Antibody Fv candidates against a Bacteroidales DUF3791 domain-containing protein

The starting design is an antibody Fv that sits on a mostly helical surface of the target, a DUF3791 domain-containing protein from Bacteroidales. Structures and outcomes here all come from modelling, so any statement about binding is a prediction, not a measurement.

Target: MSRDNDISYFVSFCIEQYKKAKGMDGAETASLFFSSGVASYLADNFDVLHTQSRQWLIEEIEAKIEGRESR

Starting design: VH: EVQLVESGGGLVQPGGSLRLSCAASGFSISDYAIHWVRQAPGKGLEWVASIVPLIGYSSYADSVKGRFTISADTSKNTAYLQMNSLRAEDTAVYYCARQRYSDRGGPLGIYFEYWGQGTLVTVSS VL: DIQMTQSPSSLSASVGDRVTITCRASQSISNYLAWYQQKPGKAPKLLIYSASRLDSGVPSRFSGSRSGTDFTLTISSLQPEDFATYYCQQGPGASLTFGQGTKVEIK

Structure prediction before any mutation:
């Protein structure tokens, strides 16, 4: 029921979906999300992101990882 | 072809209950957010509630919080709005809508691209 | 909640007129703004999303723009089928809000 619980679940959902899409290990995926800043991005923008499609989220996450890595 | 069909509207007394249905076709509601938007006679549009079945998330306008419950039955590809403790000000045409989903690199936001034709709820003694 | 103040509430115009409708958000909403057209007895129809992008099949005479928290819908040359009520809507926050509507009438 809390907003923080909803946000945490959403971030975990995105990690799982990205893991499956990229054939990655779970710990590897979680580490990447936190080191790249994607986890914070998802949490900070929950209100506009949580209704997006699975495929859109995977593509958005990928783009953020690529931008983060180049900096 | 995406279609949404609302049903279950009617006349109900204040304090009563009513359940609206939004039958979806052309897509699976398990993959898309579904929204309820209402319009009182001669008035503007008001968002009521949303459900995101993909993540099990629901949200409500303050005016209906605690009285209305949005739900989805993915096996019937149908969303529901259970309305309890109805008041005269709940009188409206109730629309269900599905938001536009962006392609890769598309803009963010919640924009209602698909709408049903609405179902009228009248709360009157 | 973010309040959307839409103006005017109604206007009369002739076919061929340029029509401008505005919405002001009570706080920044980035480009998270849609415009809808609604005809009597019908559901709303999405015209513009992300402040300025036309939905599929919407005629090019419709355009949207943003300046800060001020958003504008413009119809460059009003057609008979454009007589309707228009609503803006925002959705970047926890709730979604609509403007009060602008009724465009034949004169």
């Amino acid at each position: 029921m809390s907003r923080d619980n909803d946000i945490s679940y959403f971030v975990s959902f995105c990690i799982e979906q990205y893991k499956k899409a990229k054939g990655m290990d779970g710990a590897e995926t979680a580490s990447l999300f936190f080191s790249s800043g994607v986890a914070s991005y998802l949490a900070d923008n929950f209100d506009v992101l949580h209704t997006q499609s699975r495929q859109w989220l995977i593509e958005e996450i990928e783009a953020k990882i690529e931008g983060r890595e180049s900096r | 072809e995406v279609q949404l069909v609302e049903s279950g509207g009617g006349l109900v007394q204040p304090g009563g209950s009513l359940r609206l249905s939004c039958a979806a076709s052309g897509f699976s509601i398990s993959d898309y957010a579904i929204h309820w938007v209402r319009q009182a006679p001669g008035k503007g549009l008001e968002w009521v509630a949303s459900i995101v079945p993909l993540i099990g998330y629901s949200s409500y306008a303050d005016s209906v919080k605690g009285r209305f419950t949005i739900s989805a039955d993915t096996s019937k590809n149908t969303a529901y709005l259970q309305m309890n403790s109805l008041r005269a000000e709940d009188t409206a045409v109730y629309y269900c809508a599905r938001q536009r989903y962006s392609d890769r690199g598309g803009p963010l936001g919640i924009y209602f691209e698909y709408w049903g034709q609405g179902t009228l709820v009248t709360v009157s003694s | 909640d973010i309040q959307m103040t839409q103006s005017p509430s109604s206007l009369s115009a002739s076919v061929g007129d340029r029509v401008t409708i505005t919405c002001r958000a009570s706080q920044s909403i980035s480009n998270y703004l849609a415009w809808y057209q609604q005809k009597p007895g019908k559901a709303p129809k999405l015209l513009i999303y992300s402040a300025s992008r036309l939905d599929s099949g919407v005629p090019s005479r419709f355009s949207g723009s943003r300046s800060g928290t001020d958003f504008t819908l413009t119809i460059s040359s009003l057609q008979p089928e454009d007589f309707a009520t228009y609503y803006c809507q925002q959705g970047p926050g926890a709730s979604l809000t609509f403007g009060q509507g602008t009724k465009v009438e034949i004169k």

Binder residues carry HC (heavy chain) or LC (light chain), and all other residues are the target's. Numbering is sequential along each chain and follows no antibody scheme.

CDR-H2 covers an aromatic patch: HC V52 rests on target H50 and T51, HC L54 on F13 and R54, HC I55 on F10, F13 and H50, and HC Y57 on D6, F46 and H50. In CDR-H1, HC D31 forms a salt bridge with target R54, and HC A33 touches T51. From CDR-H3, HC Q99 hydrogen-bonds to target T51, HC Y101 meets S53, HC R104 meets E59, and HC L108 lies across V48, L49 and W56. LC Y32 leans on target V48. Each candidate is built from the best design so far, called the parent, and compared with it.

1. The replacement is HC Y57V, in CDR-H2, where the tyrosine lies against target D6, F46 and H50. The candidate ranks about level with the parent, which stays. Valine keeps D6 and H50 but falls short of F46, suggesting that the large ring and its hydroxyl are dispensable here.

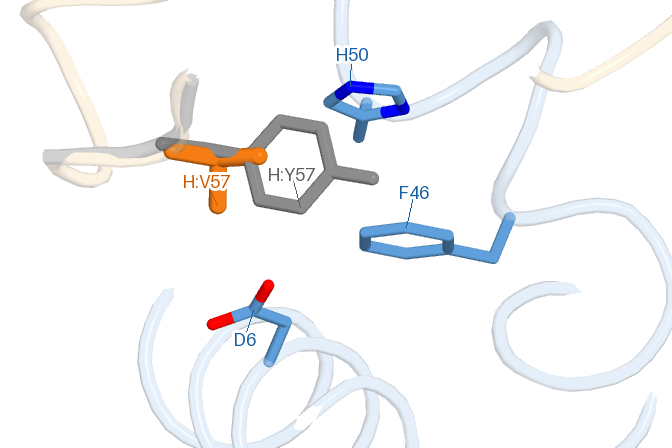
HC Y57V beside target D6, F46 and H50, with the old side chain in gray, the new one in orange and target residues in blue. Here and below, any dashes link polar atoms that lie close in one sampled model; the text follows the consensus of the predictions, so the two can differ.

2. This candidate combines HC A33T/D103Y/G106P with LC Y32F. In the parent, HC A33 touches target T51, HC D103 and HC G106 graze W56, and LC Y32 rests on V48. It is predicted to bind worse and is dropped. The model cannot place it reliably, so there are no new contacts to read. Proline in place of a flexible glycine could distort CDR-H3, but any of the replacements might be responsible.

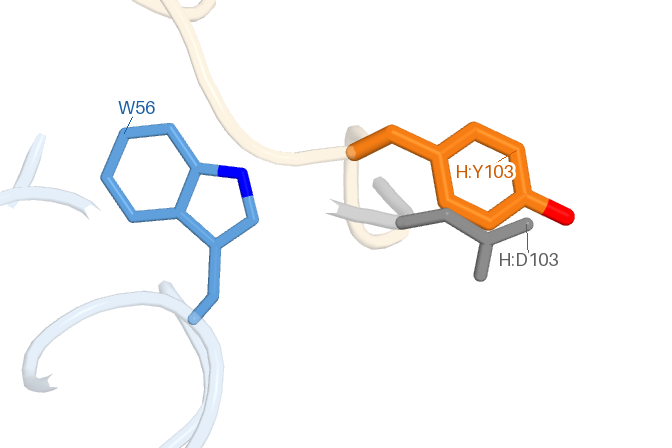
HC D103Y near target W56, with the candidate laid onto the parent's pose.

3. HC Q99F is paired with LC P92I. The glutamine hydrogen-bonds to target T51 and packs against it, while the CDR-L3 proline only brushes D47 and V48. The pair ranks worse, leaving the parent in place. No dependable pose emerges. Phenylalanine cannot make the glutamine's hydrogen bond, a plausible cost, though the light-chain change may also contribute.

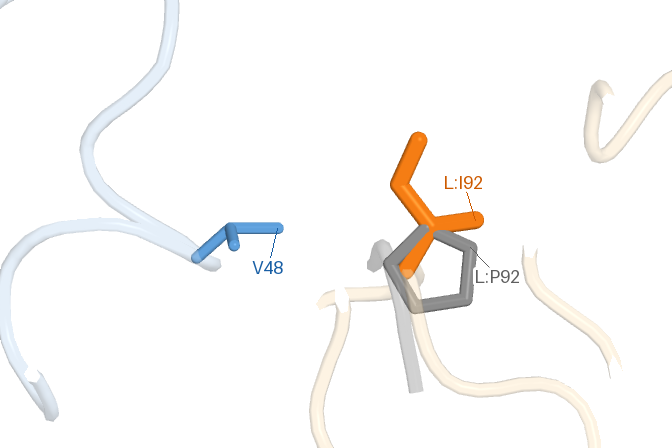
LC P92I next to target V48.

4. Next comes HC L54F/Y57F/L108M with LC A94D. HC L54 contacts target F13 and R54, HC Y57 contacts D6, F46 and H50, HC L108 covers V48, L49 and W56, and LC A94 skims D47. The modelled interaction is essentially unchanged, and the parent is retained. HC F54 keeps the same partners, and HC F57 extends to target Y9 and F10. However, HC M108 loses L49, and LC D94 brings a negative charge close to D47. Gains and costs may cancel, or each may simply be small.

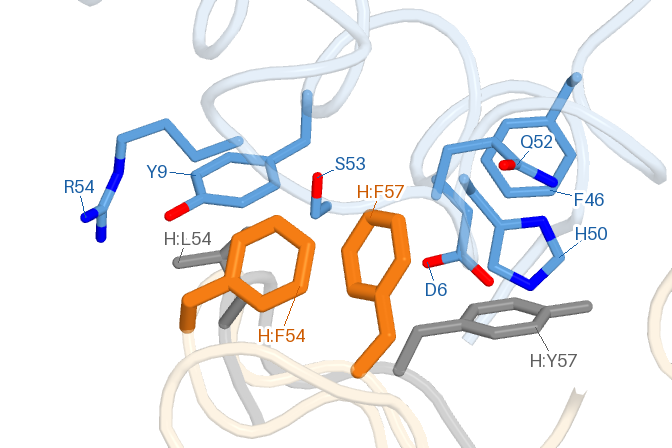
HC L54F/Y57F with target D6, Y9, F46, H50, Q52, S53 and R54.

5. The replacements are HC I55L/R104F/L108I/G109E. HC I55 sits on target F10, F13 and H50, HC R104 on E59, and HC L108 on V48, L49 and W56, while HC G109 lies at the edge of Q52. The modelled interaction gets weaker, so none is kept. The pose is too uncertain to show why. Swapping leucine and isoleucine moves a branch point and could spoil close packing, and glutamate may not fit where glycine did, but neither idea is tested separately.

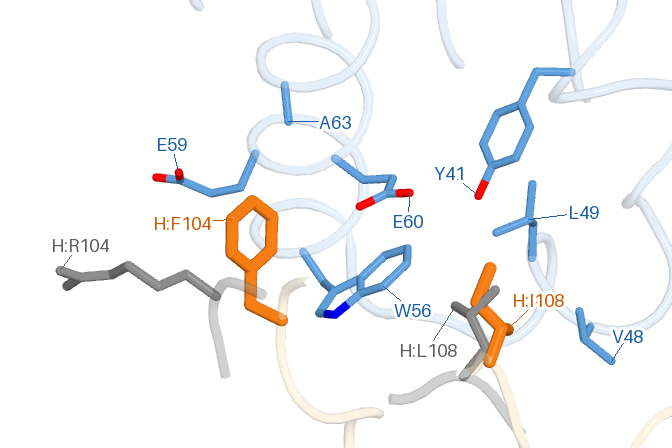
HC R104F/L108I with target Y41, V48, L49, W56, E59, E60 and A63.

6. HC L108P alone changes the CDR-H3 leucine that spans target V48, L49 and W56. This candidate is predicted to bind better and becomes the parent. Proline keeps those partners and adds Q52. Its ring probably supplies a compact nonpolar surface while restricting the backbone to a shape that suits this patch.

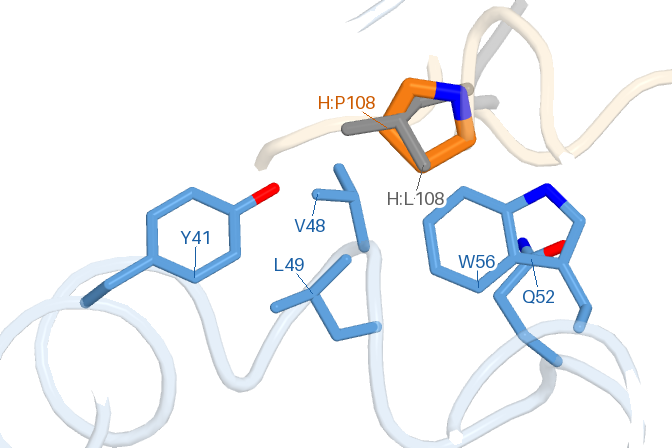
HC L108P among target Y41, V48, L49, Q52 and W56.

7. HC V52T comes with LC P92N. The valine packs against target H50 and T51, and the proline has only glancing contact with D47 and V48. The candidate ranks better, and both replacements carry forward. Threonine, similar to valine in shape but bearing a hydroxyl, hydrogen-bonds to H50 while still packing on it. LC N92 makes no lasting target contact. Elsewhere, HC P107 reaches target R71, while HC L54 loses R54 and LC Y32 loses V48. The new hydrogen bond is an attractive explanation, but an indirect effect through CDR-L3 cannot be excluded.

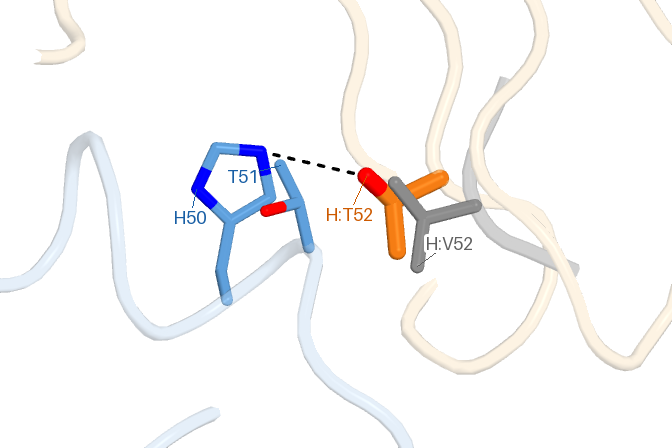
HC V52T beside target H50 and T51.

8. In HC T52S/D103L, the threonine being replaced hydrogen-bonds to and packs on target H50, and the aspartate just reaches W56. Predicted binding is worse, and the parent stands. Serine still touches H50 and bonds to its backbone, and leucine gains no real hold on W56. HC L54 recovers target R54, but HC I55 loses H50, and HC S102 loses both a hydrogen bond to Q52 and its packing on W56. Each loop gives up contacts beside a replaced residue, so either change could be the cause.

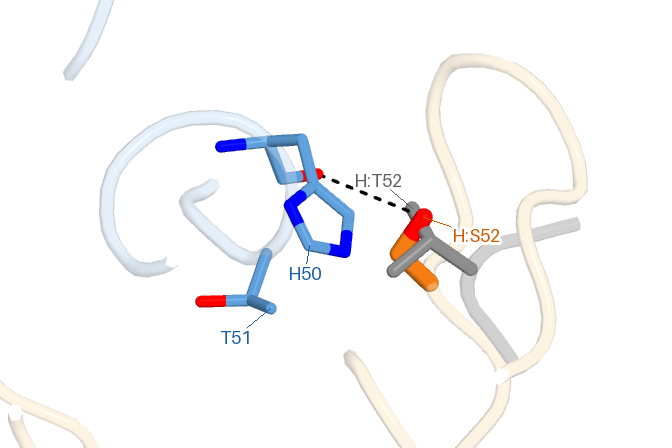
HC T52S beside target H50 and T51.

9. LC Y32R replaces a CDR-L1 tyrosine that has no persistent target contact in the parent. The modelled interaction gets stronger, making this the new parent. Arginine packs on target V48, presumably through the aliphatic part of its long side chain. The heavy chain also resettles: HC T52 adds a hydrogen bond to the H50 backbone, HC L54 regains R54, and HC Y101 meets W56. Meanwhile HC G106 loses a backbone hydrogen bond to W56, HC P107 leaves R71, and HC P108 leaves L49. The benefit may lie in this shift as well as in the arginine's own contact.

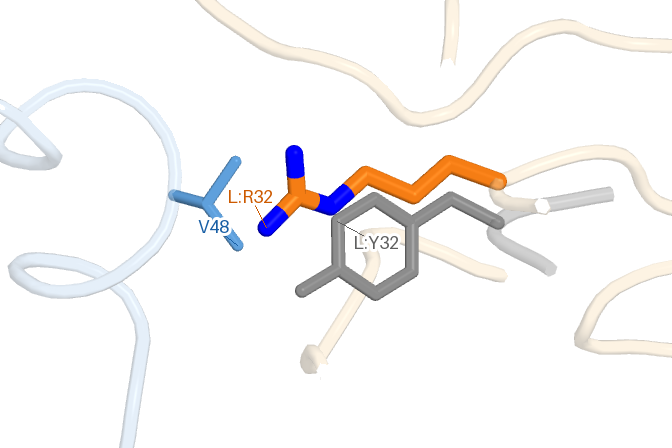
LC Y32R next to target V48.

10. LC A94F enlarges a CDR-L3 alanine that hardly contacts target D47. The ranking holds about steady, so the replacement is not adopted. Phenylalanine packs on D47, H50 and T51, and its backbone hydrogen-bonds to D47. At the same time, HC T52 loses its hydrogen bonds to H50, so the new contacts may merely compensate for the old.

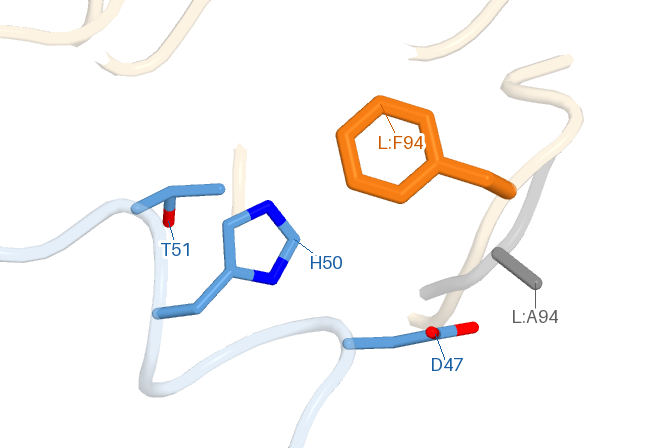
LC A94F with target D47, H50 and T51.

11. This candidate joins HC Y57I/Y101E/R104P with LC A94F. In the parent, HC Y57 lies on target D6, F46 and H50, HC Y101 packs on W56, HC R104 forms a salt bridge with E59, and LC A94 grazes D47. It ranks better and takes over as parent with all of these replacements. HC I57 preserves the tyrosine's contacts, HC E101 hydrogen-bonds to target S53, and HC P104 gives up the salt bridge. LC F94 again bonds to D47 and covers D47, H50 and T51. HC P108 picks up L49 and Q52, and the HC G109 backbone bonds to Q52, while HC A33 loses T51 and HC T52 loses its hydrogen bonds to H50. Since LC A94F alone is neutral, the heavy-chain changes seem necessary, perhaps to seat CDR-H3 better around Q52 and S53. No single one can be credited.

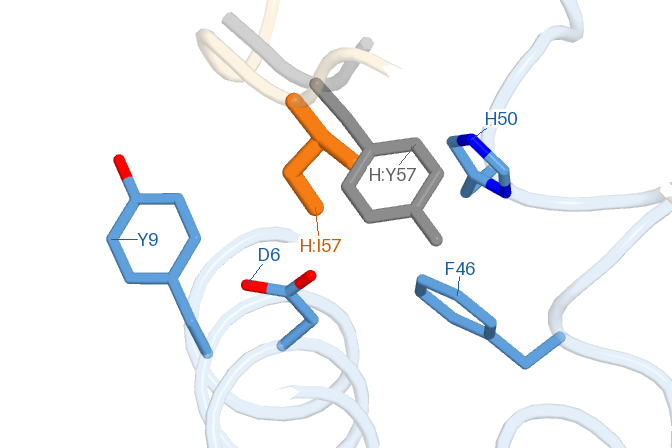
HC Y57I with target D6, Y9, F46 and H50.

12. HC P107E replaces the CDR-H3 proline resting on R71, the target's terminal residue. Predicted binding stays much the same, and the parent is kept. Despite the opposite charges, glutamate only brushes R71 and forms no salt bridge, while HC T52 gains contact with T51. A chain end is often mobile and exposed to solvent, which may make it a poor anchor.

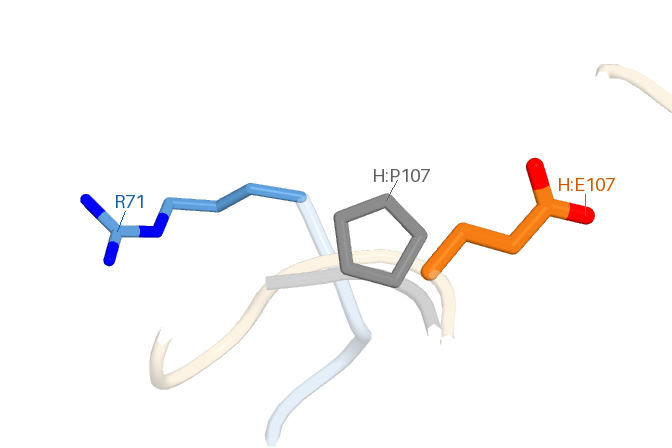
HC P107E near target R71.

13. LC F94R changes the residue that packs on target D47, H50 and T51 and bonds to D47 through its backbone. The candidate ranks no better or worse to speak of, so phenylalanine stays. Arginine packs on D47 and R3, but its charge sits close to that of R3, and the other contacts disappear. The contacts alone do not explain why so little changes; the position appears tolerant.

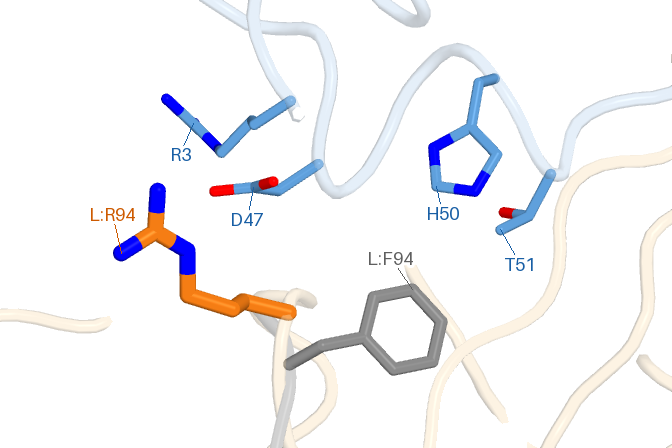
LC F94R with target R3, D47, H50 and T51.

14. HC Q99N shortens the glutamine that hydrogen-bonds to target T51. The modelled interaction weakens, and the candidate is set aside. Asparagine only skims T51 and Q52, and new packing on T51 by HC A33 and HC I110 does not make up the difference. The amide is retained, but with one methylene fewer it apparently cannot reach its partner.

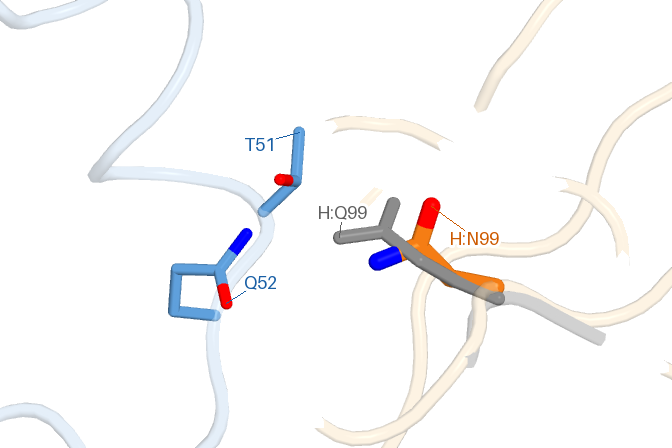
HC Q99N beside target T51 and Q52.

15. HC P108L and LC F94A restore starting residues. The proline packs on target L49, Q52 and W56, and the phenylalanine engages D47, H50 and T51. The result ranks worse, and the parent remains. Leucine covers V48, L49 and W56 but misses Q52, and alanine scarcely touches R3 and D47. HC S102 gains backbone hydrogen bonds to Q52 and W56, but HC G109 loses its bond to Q52 and LC R32 leaves V48. Candidates 6, 10 and 13 point to the lost proline as the likelier cause, though this pair does not isolate it.

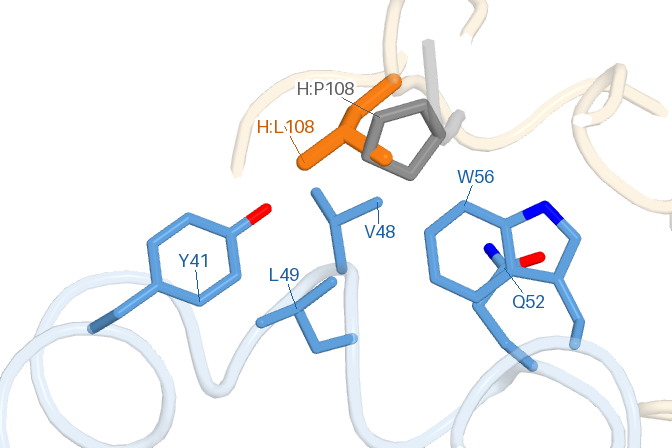
HC P108L among target Y41, V48, L49, Q52 and W56.

16. HC Q99L puts a nonpolar side chain in place of the glutamine bonded to target T51. The candidate is predicted to bind far worse and is not kept. Leucine packs on T51 but cannot hydrogen-bond with its side chain, and a new bond from LC R53 to the target R71 backbone does not compensate. Leaving the T51 hydroxyl against a nonpolar group is probably costly, consistent with the asparagine and phenylalanine candidates, neither of which shows that bond.

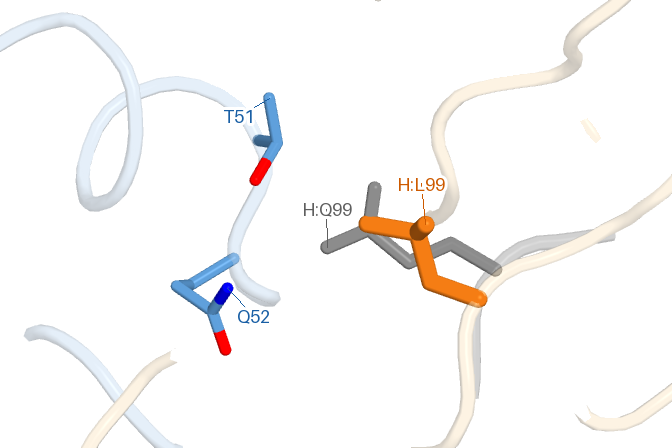
HC Q99L beside target T51 and Q52.

The best design overall is candidate 11, which carries HC V52T/Y57I/Y101E/R104P/L108P and LC Y32R/P92N/A94F. It ranks far better than the starting design, and its interface is modelled with confidence.

Final design: VH: EVQLVESGGGLVQPGGSLRLSCAASGFSISDYAIHWVRQAPGKGLEWVASITPLIGISSYADSVKGRFTISADTSKNTAYLQMNSLRAEDTAVYYCARQRESDPGGPPGIYFEYWGQGTLVTVSS VL: DIQMTQSPSSLSASVGDRVTITCRASQSISNRLAWYQQKPGKAPKLLIYSASRLDSGVPSRFSGSRSGTDFTLTISSLQPEDFATYYCQQGNGFSLTFGQGTKVEIK

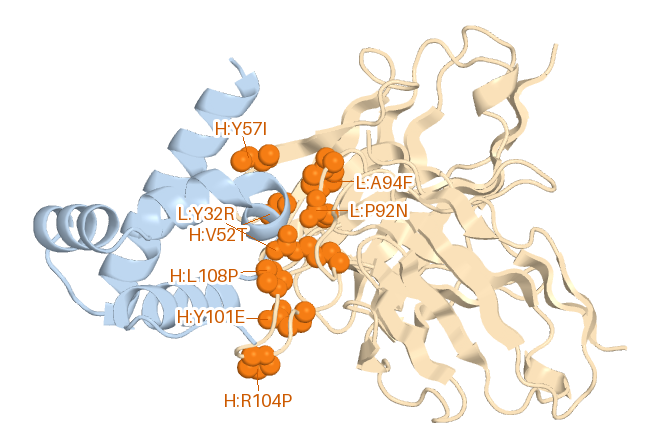
The whole final complex, with the target in pale blue, the binder in pale orange and side chains that differ from the start as orange spheres.

Against this target, the predictions favor precise polar contact at T51 with nonpolar packing on either side. The clearest preferences are glutamine at HC 99, long enough to hydrogen-bond to target T51, and proline at HC 108, against L49, Q52 and W56. Arginine at LC 32, reaching target V48, also helps on its own. Around these, the favored CDR-H3 bonds to target Q52, S53 and W56 through HC E101, HC S102 and the backbones of HC D103 and HC G109, while HC I110 packs on V48.

The patch formed by target F13, F46 and H50 is covered by nonpolar side chains at HC 54, 55 and 57, with threonine at HC 52 beside H50. HC 57 need not be aromatic, and LC 94 and HC 107 allow some latitude. The predictions argue against shortening HC Q99 or making it nonpolar, and they give no reason to pursue charge pairs with target E59 or R71. Added contacts are also an unreliable guide when they displace hydrogen bonds elsewhere.